The starting design is a 71-residue minibinder that lies against a bacterial four helix bundle protein, mainly through its first helix.

Target sequence: MATIKEFEDLEMWQDTRLFCNKIYIHVKDIKDYSFKDQIQRASVSIMNNIAEGFERSSDADFCKFLVIAKSSAGEVRSMLYLAGDFSYITIEKRDELIQDCKKIAIKIKKLITYLQSNIKTIKH

Starting binder: MTEREARLRRIWYKFMNLFTATAESDDPRLERLERLFSKYRAAGDVEGQDRVAKQYVKLGAEIMEAERRAQ

Predicted structure:
């Protein structure tokens, strides 16, 4: 396991980078431009908020950015259902992306819960 | 940043990376080490954190390897 010194070293961030690439690849040819723009922006928001939170000096600030990242993951997952409904992507690809998104959200939520518990304990 | 603070951040980030990587595991050995890490972190015990983080990373790697082989 490599030493974690920069946000690029975080597997959670690396997972979101790969996920963003998958989103961009699979929505590239969609002609519904407002849909494409929205899902792409939401996916990048996951990745960027993890990176921004990591750069903060406190657990409380990190947690704030992680909450935003998790919210953005929920937005992407919600939109993936419409992508399938509108046949913008195959159902097989939709289900793969939804599963990837859920795994990312689980990791983010677990870390949020851990940080929130420790913030209360330390502050009191 | 002091050398002590830098060391604590490296220990914390190493733990955090494995903690998120095993997010879907319910293995009680991982949960016990997670609680122990939190205890040492709250107490400011640098050596306790380092020791538990090393055990946690080792155990987590073994669990992930075992799960990969079962697929």

The binder's Trp12, Tyr13, Phe15, Met16 and Phe19 cover a largely hydrophobic surface formed by the target's Leu10, Phe54, Phe62, Leu111, Tyr114 and Leu115. From the second helix, Ser38 hydrogen-bonds to target Tyr114, while Glu34 and Arg41 form salt bridges with target Lys110 and Asp59, respectively. All structures here are predicted, and every change in binding is computed from them rather than measured.

What happens if binder asparagine 17 goes to valine and alanine 21 to aspartate?

Prediction: The pair is strongly deleterious. Asn17 hydrogen-bonds to the backbone of target Glu11, and Ala21 lies at the edge of that residue, but the variant cannot be placed reliably. A lost hydrogen bond or a new acid near Glu11 could be responsible.

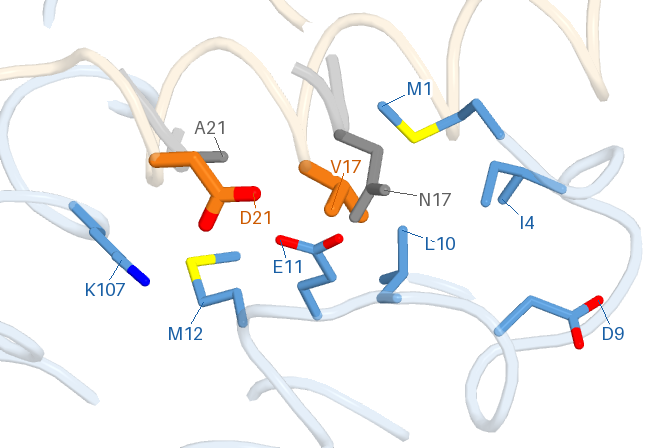
Asparagine 17 to valine and alanine 21 to aspartate, overlaid on the earlier pose near target Glu11 and Lys107, with old side chains gray, new ones orange and target residues blue. Each close-up shows one of several predicted models, with close polar atoms joined by dashes; the text follows the consensus of the predictions, so the two can differ.

What about tyrosine 13 to isoleucine?

Prediction: The effect is positive, and this becomes the running best. Tyr13 touches only target Phe54, whereas isoleucine also reaches Glu6, Asp9 and Leu10. Binder Arg9 gains a salt bridge to target Glu6, and Asn17 a hydrogen bond to the backbone of target Asp9, although some packing against target Ile106 and Leu111 is lost. The smaller side chain may let this end of the helix settle closer.

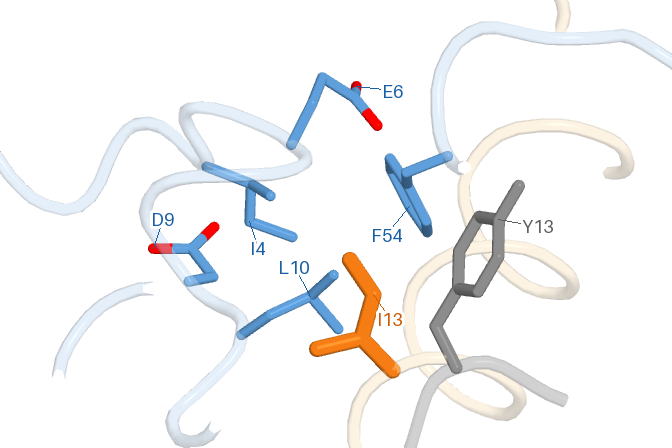
Tyrosine 13 to isoleucine, with target Glu6, Asp9, Leu10 and Phe54.

How does the design fare with tryptophan 12 to arginine plus serine 38 to arginine?

Prediction: The effect is strongly negative. Trp12 rests against target Tyr114 and Leu115, and Ser38 hydrogen-bonds to Tyr114 and Asn118. No dependable arrangement emerges for the variant. Two long, charged side chains probably suit this patch poorly, but their effects cannot be separated.

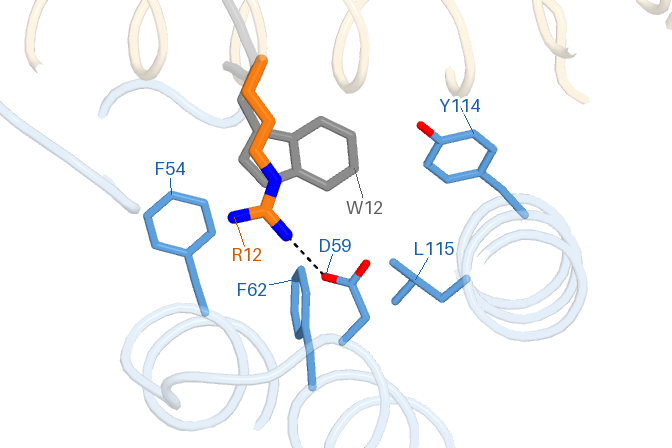
Tryptophan 12 to arginine, with target Phe54, Tyr114 and Leu115.

And tryptophan 12 to isoleucine?

Prediction: This replacement is deleterious. Isoleucine gives up the contacts with target Tyr114 and Leu115 and finds no lasting substitute, which suggests that the position needs reach as well as hydrophobicity.

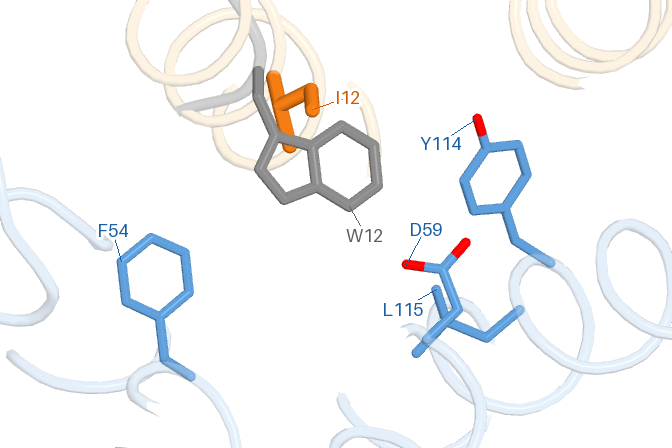
Tryptophan 12 to isoleucine, beside target Tyr114 and Leu115.

What comes of threonine 20 to serine together with arginine 41 to glutamine?

Prediction: This step is strongly deleterious. In the running best, Thr20 leans on target Lys107 and Arg41 pairs with target Asp59, while the variant's placement is uncertain. Serine lacks threonine's methyl group and glutamine lacks arginine's charge, so either loss, or both, may matter.

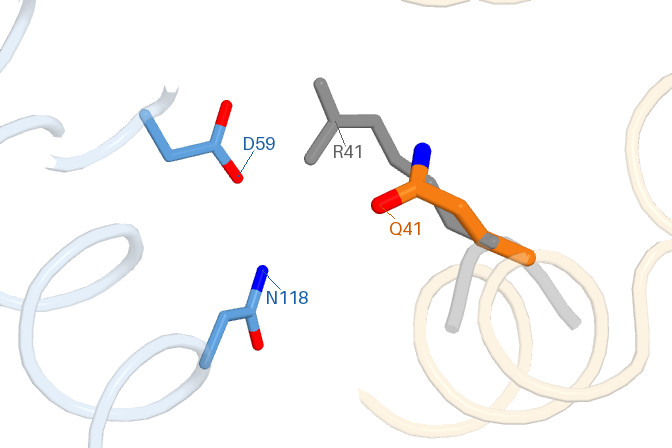
Arginine 41 to glutamine, overlaid on the earlier pose near target Asp59 and Asn118.

What does asparagine 17 to aspartate do?

Prediction: Its effect is negative. Aspartate keeps the hydrogen bond to the backbone of target Glu11 and touches Leu10, but loses the bond to Asp9. It also brings a negative charge close to Glu11, so repulsion probably contributes.

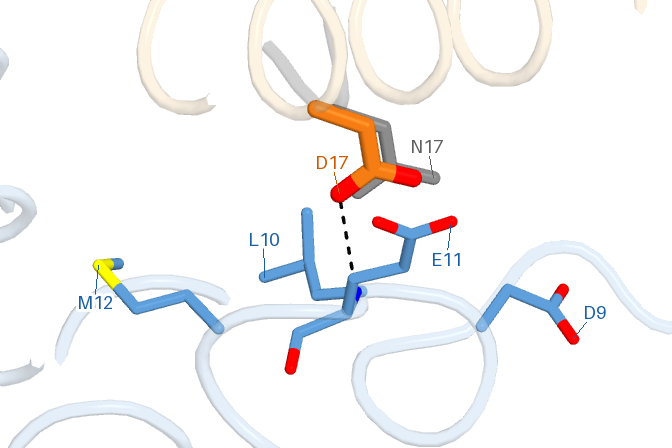
Asparagine 17 to aspartate, with target Asp9, Leu10 and Glu11.

How about isoleucine 13 to glutamate?

Prediction: The effect is large and negative. Isoleucine sits among target Glu6, Asp9, Leu10 and Phe54, and with glutamate the binder has no trustworthy placement. A carboxylate is likely unwelcome between two acids and two hydrophobic residues.

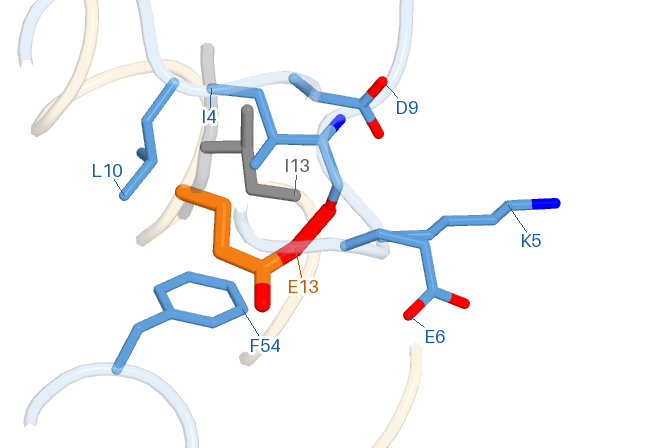
Isoleucine 13 to glutamate, among target Glu6, Asp9, Leu10 and Phe54.

What follows from phenylalanine 19 to leucine?

Prediction: The replacement is strongly beneficial and joins Ile13 in the running best. Leucine keeps the packing against target Lys110, Leu111 and Tyr114, although the binder's backbone hydrogen bonds from positions 19 and 22 to Lys110 disappear, as does the contact of Ile13 with target Leu10. Binder Ala23 now meets target Ile106, and Glu34 meets Tyr114. Leucine may fit the space more easily, though the contacts alone do not explain so large a gain.

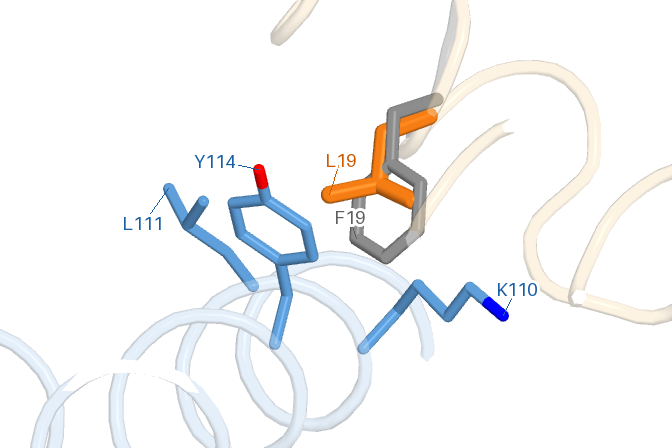
Phenylalanine 19 to leucine, with target Lys110, Leu111 and Tyr114.

What is the effect of phenylalanine 37 to arginine?

Prediction: It is strongly negative. Both side chains only graze target Tyr114, so the interface offers no clear reason. Phe37 may instead help hold the binder's own helices in place.

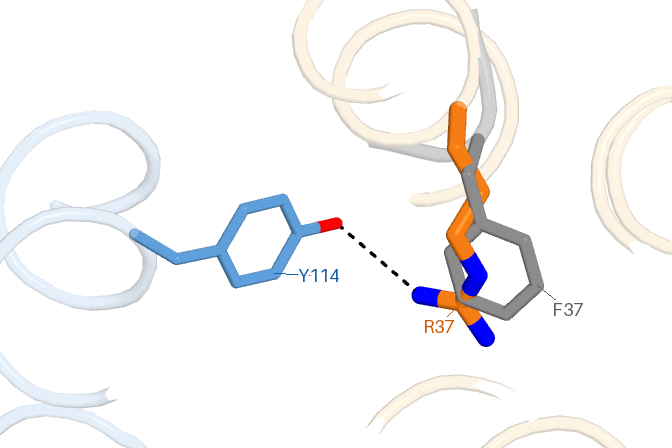
Phenylalanine 37 to arginine, near target Tyr114.

What if arginine 10 goes to tryptophan?

Prediction: The step is neutral, and Arg10 stays. A glancing contact with target Ile4 gives way to packing against Asp9, which apparently adds little.

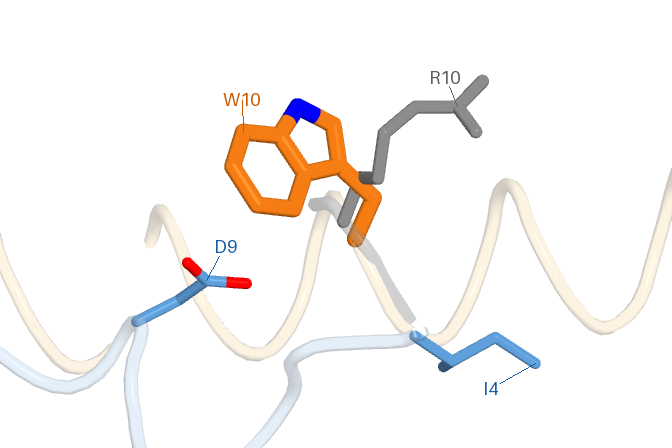
Arginine 10 to tryptophan, with target Ile4 and Asp9.

And arginine 10 to isoleucine?

Prediction: This is also neutral and is not carried forward. Isoleucine makes fuller contact with target Ile4 than arginine does, yet charged, aromatic and aliphatic side chains all fare alike here, as might be expected at the rim of an interface.

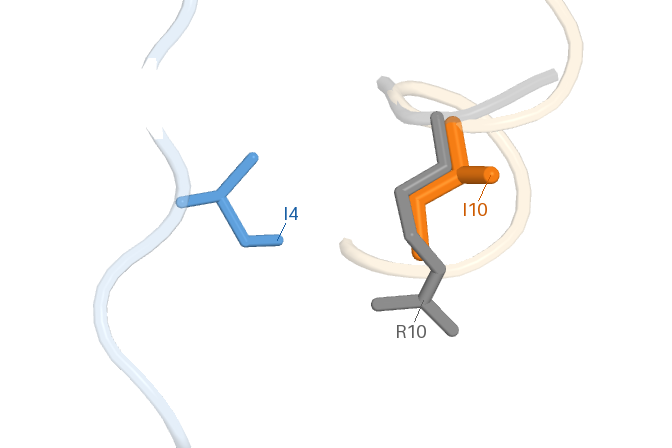
Arginine 10 to isoleucine, beside target Ile4.

How does serine 38 to alanine turn out?

Prediction: There is no appreciable effect, so Ser38 remains. Serine hydrogen-bonds to target Tyr114 and Asn118, while alanine rests against both and bonds to Tyr114 through its own backbone. The hydroxyl seems dispensable.

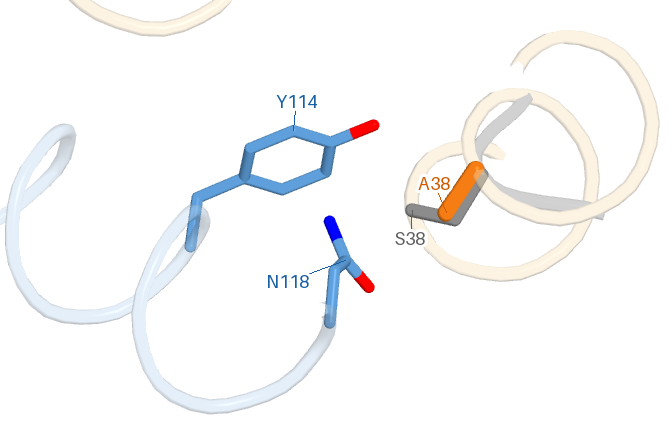
Serine 38 to alanine, with target Tyr114 and Asn118.

What about alanine 6 to tyrosine combined with asparagine 17 to histidine?

Prediction: Together they are strongly deleterious. Ala6 only brushes target Ile4, and tyrosine finds no stable partner. Histidine still touches and hydrogen-bonds to target Glu11, but does not reproduce asparagine's bonds to the backbone of Asp9 and Glu11. That loss is a plausible cause, although Tyr6 may share the blame.

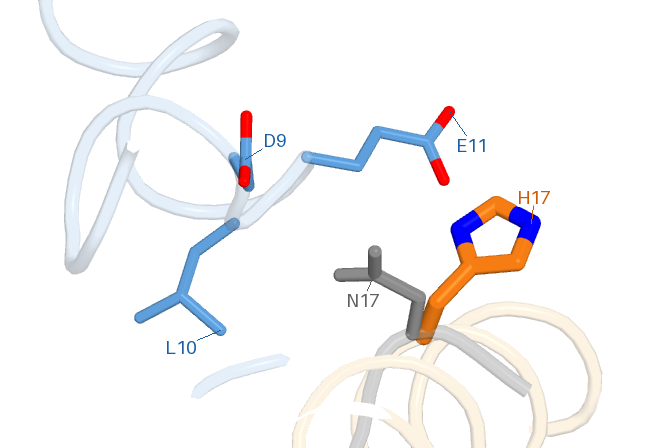
Asparagine 17 to histidine, with target Asp9, Leu10 and Glu11.

What happens with methionine 16 to isoleucine and leucine 18 to threonine?

Prediction: The effect is positive, and both enter the running best. Ile16 retains methionine's contacts with target Leu10 and Leu111 but gives up Phe54 and Phe62, while position 18 has no persistent target contact before or after. Binder Arg10 and Ile13 now reach target Lys5, Ile13 regains Leu10, and Arg9 loses some packing against Glu6. The helix may seat itself better, but neither replacement can be credited alone.

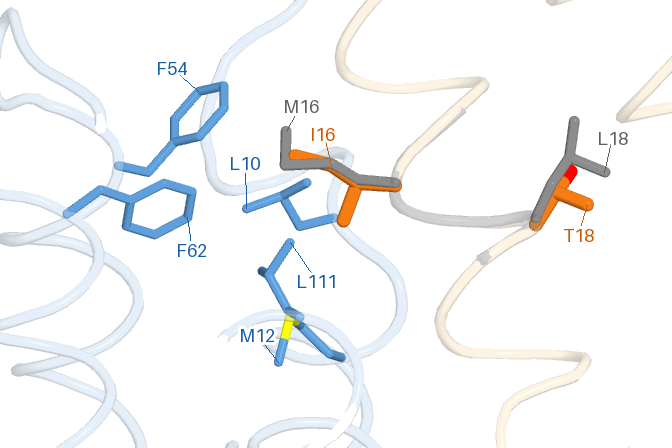
Methionine 16 to isoleucine and leucine 18 to threonine, with target Leu10, Phe54, Phe62 and Leu111.

What does phenylalanine 37 to tyrosine bring?

Prediction: The replacement is neutral, and Phe37 is kept. Either ring only skims target Tyr114. Set beside the arginine result, this suggests that an aromatic residue here serves the binder's own structure.

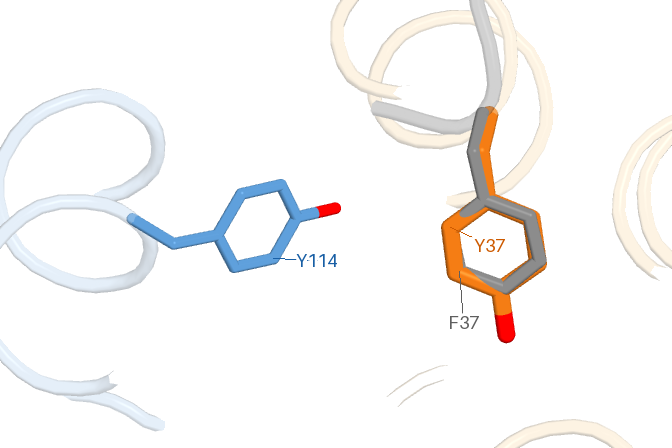
Phenylalanine 37 to tyrosine, near target Tyr114.

How does leucine 19 to tyrosine fare?

Prediction: It is deleterious, so Leu19 stays. Tyrosine contacts the same target residues, Lys110, Leu111 and Tyr114, and both it and binder Thr22 gain hydrogen bonds with Lys110. However, binder Thr20 loses target Met12 and Ala23 loses Ile106. As with phenylalanine, a bulky ring may hold the neighboring stretch of binder away from the target.

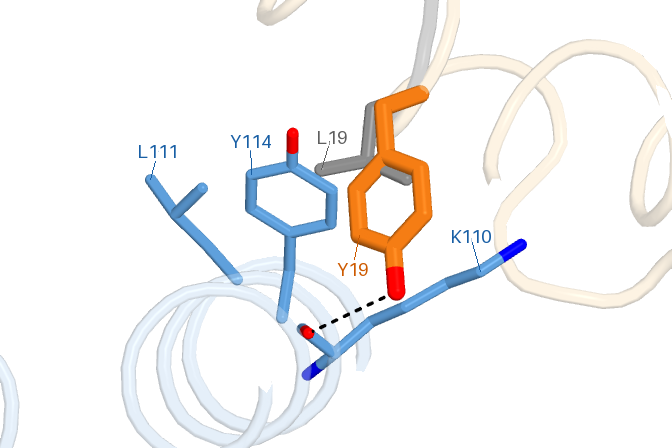
Leucine 19 to tyrosine, with target Lys110, Leu111 and Tyr114.

Which design is best overall?

It carries tyrosine 13 to isoleucine, methionine 16 to isoleucine, leucine 18 to threonine and phenylalanine 19 to leucine. Relative to the start, their combined predicted effect is strongly positive, and the interface is modelled with confidence.

Final binder: MTEREARLRRIWIKFINTLTATAESDDPRLERLERLFSKYRAAGDVEGQDRVAKQYVKLGAEIMEAERRAQ

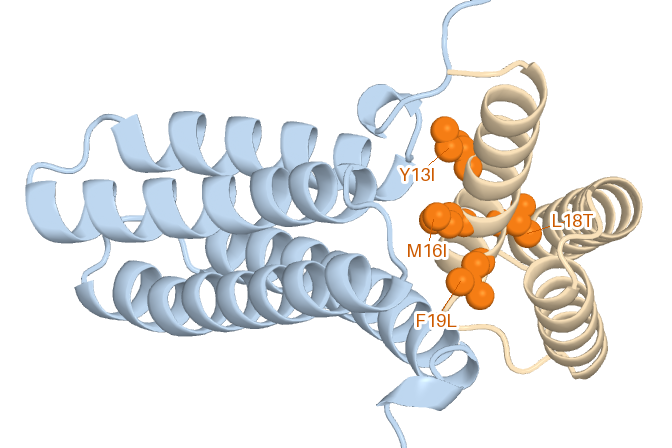
The whole final complex, with the target pale blue, the binder pale orange and side chains that differ from the start as orange spheres.

What does this target want from a binder?

The predictions favor a hydrophobic helix face with carefully sized side chains. That means a large tryptophan at binder position 12, against target Phe54, Tyr114 and Leu115, but aliphatic residues rather than rings at 13 and 19. Isoleucine at 16, against target Leu10 and Leu111, is favored at least in company with Thr18.

Around this core, they favor a neutral asparagine at 17 to bond with the target's backbone, and an aromatic residue at 37. Thr20 and the Arg41 salt bridge to target Asp59 appear worth keeping, although they are tested only together. Position 10 is tolerant, and 38 accepts serine or alanine.

The predictions argue against acids at 13 or 17, near the target's Glu6, Asp9 and Glu11, and against arginine at 37 or at 12 and 38 together. They also suggest that extra hydrogen bonds around position 19 do not make up for a poorer fit.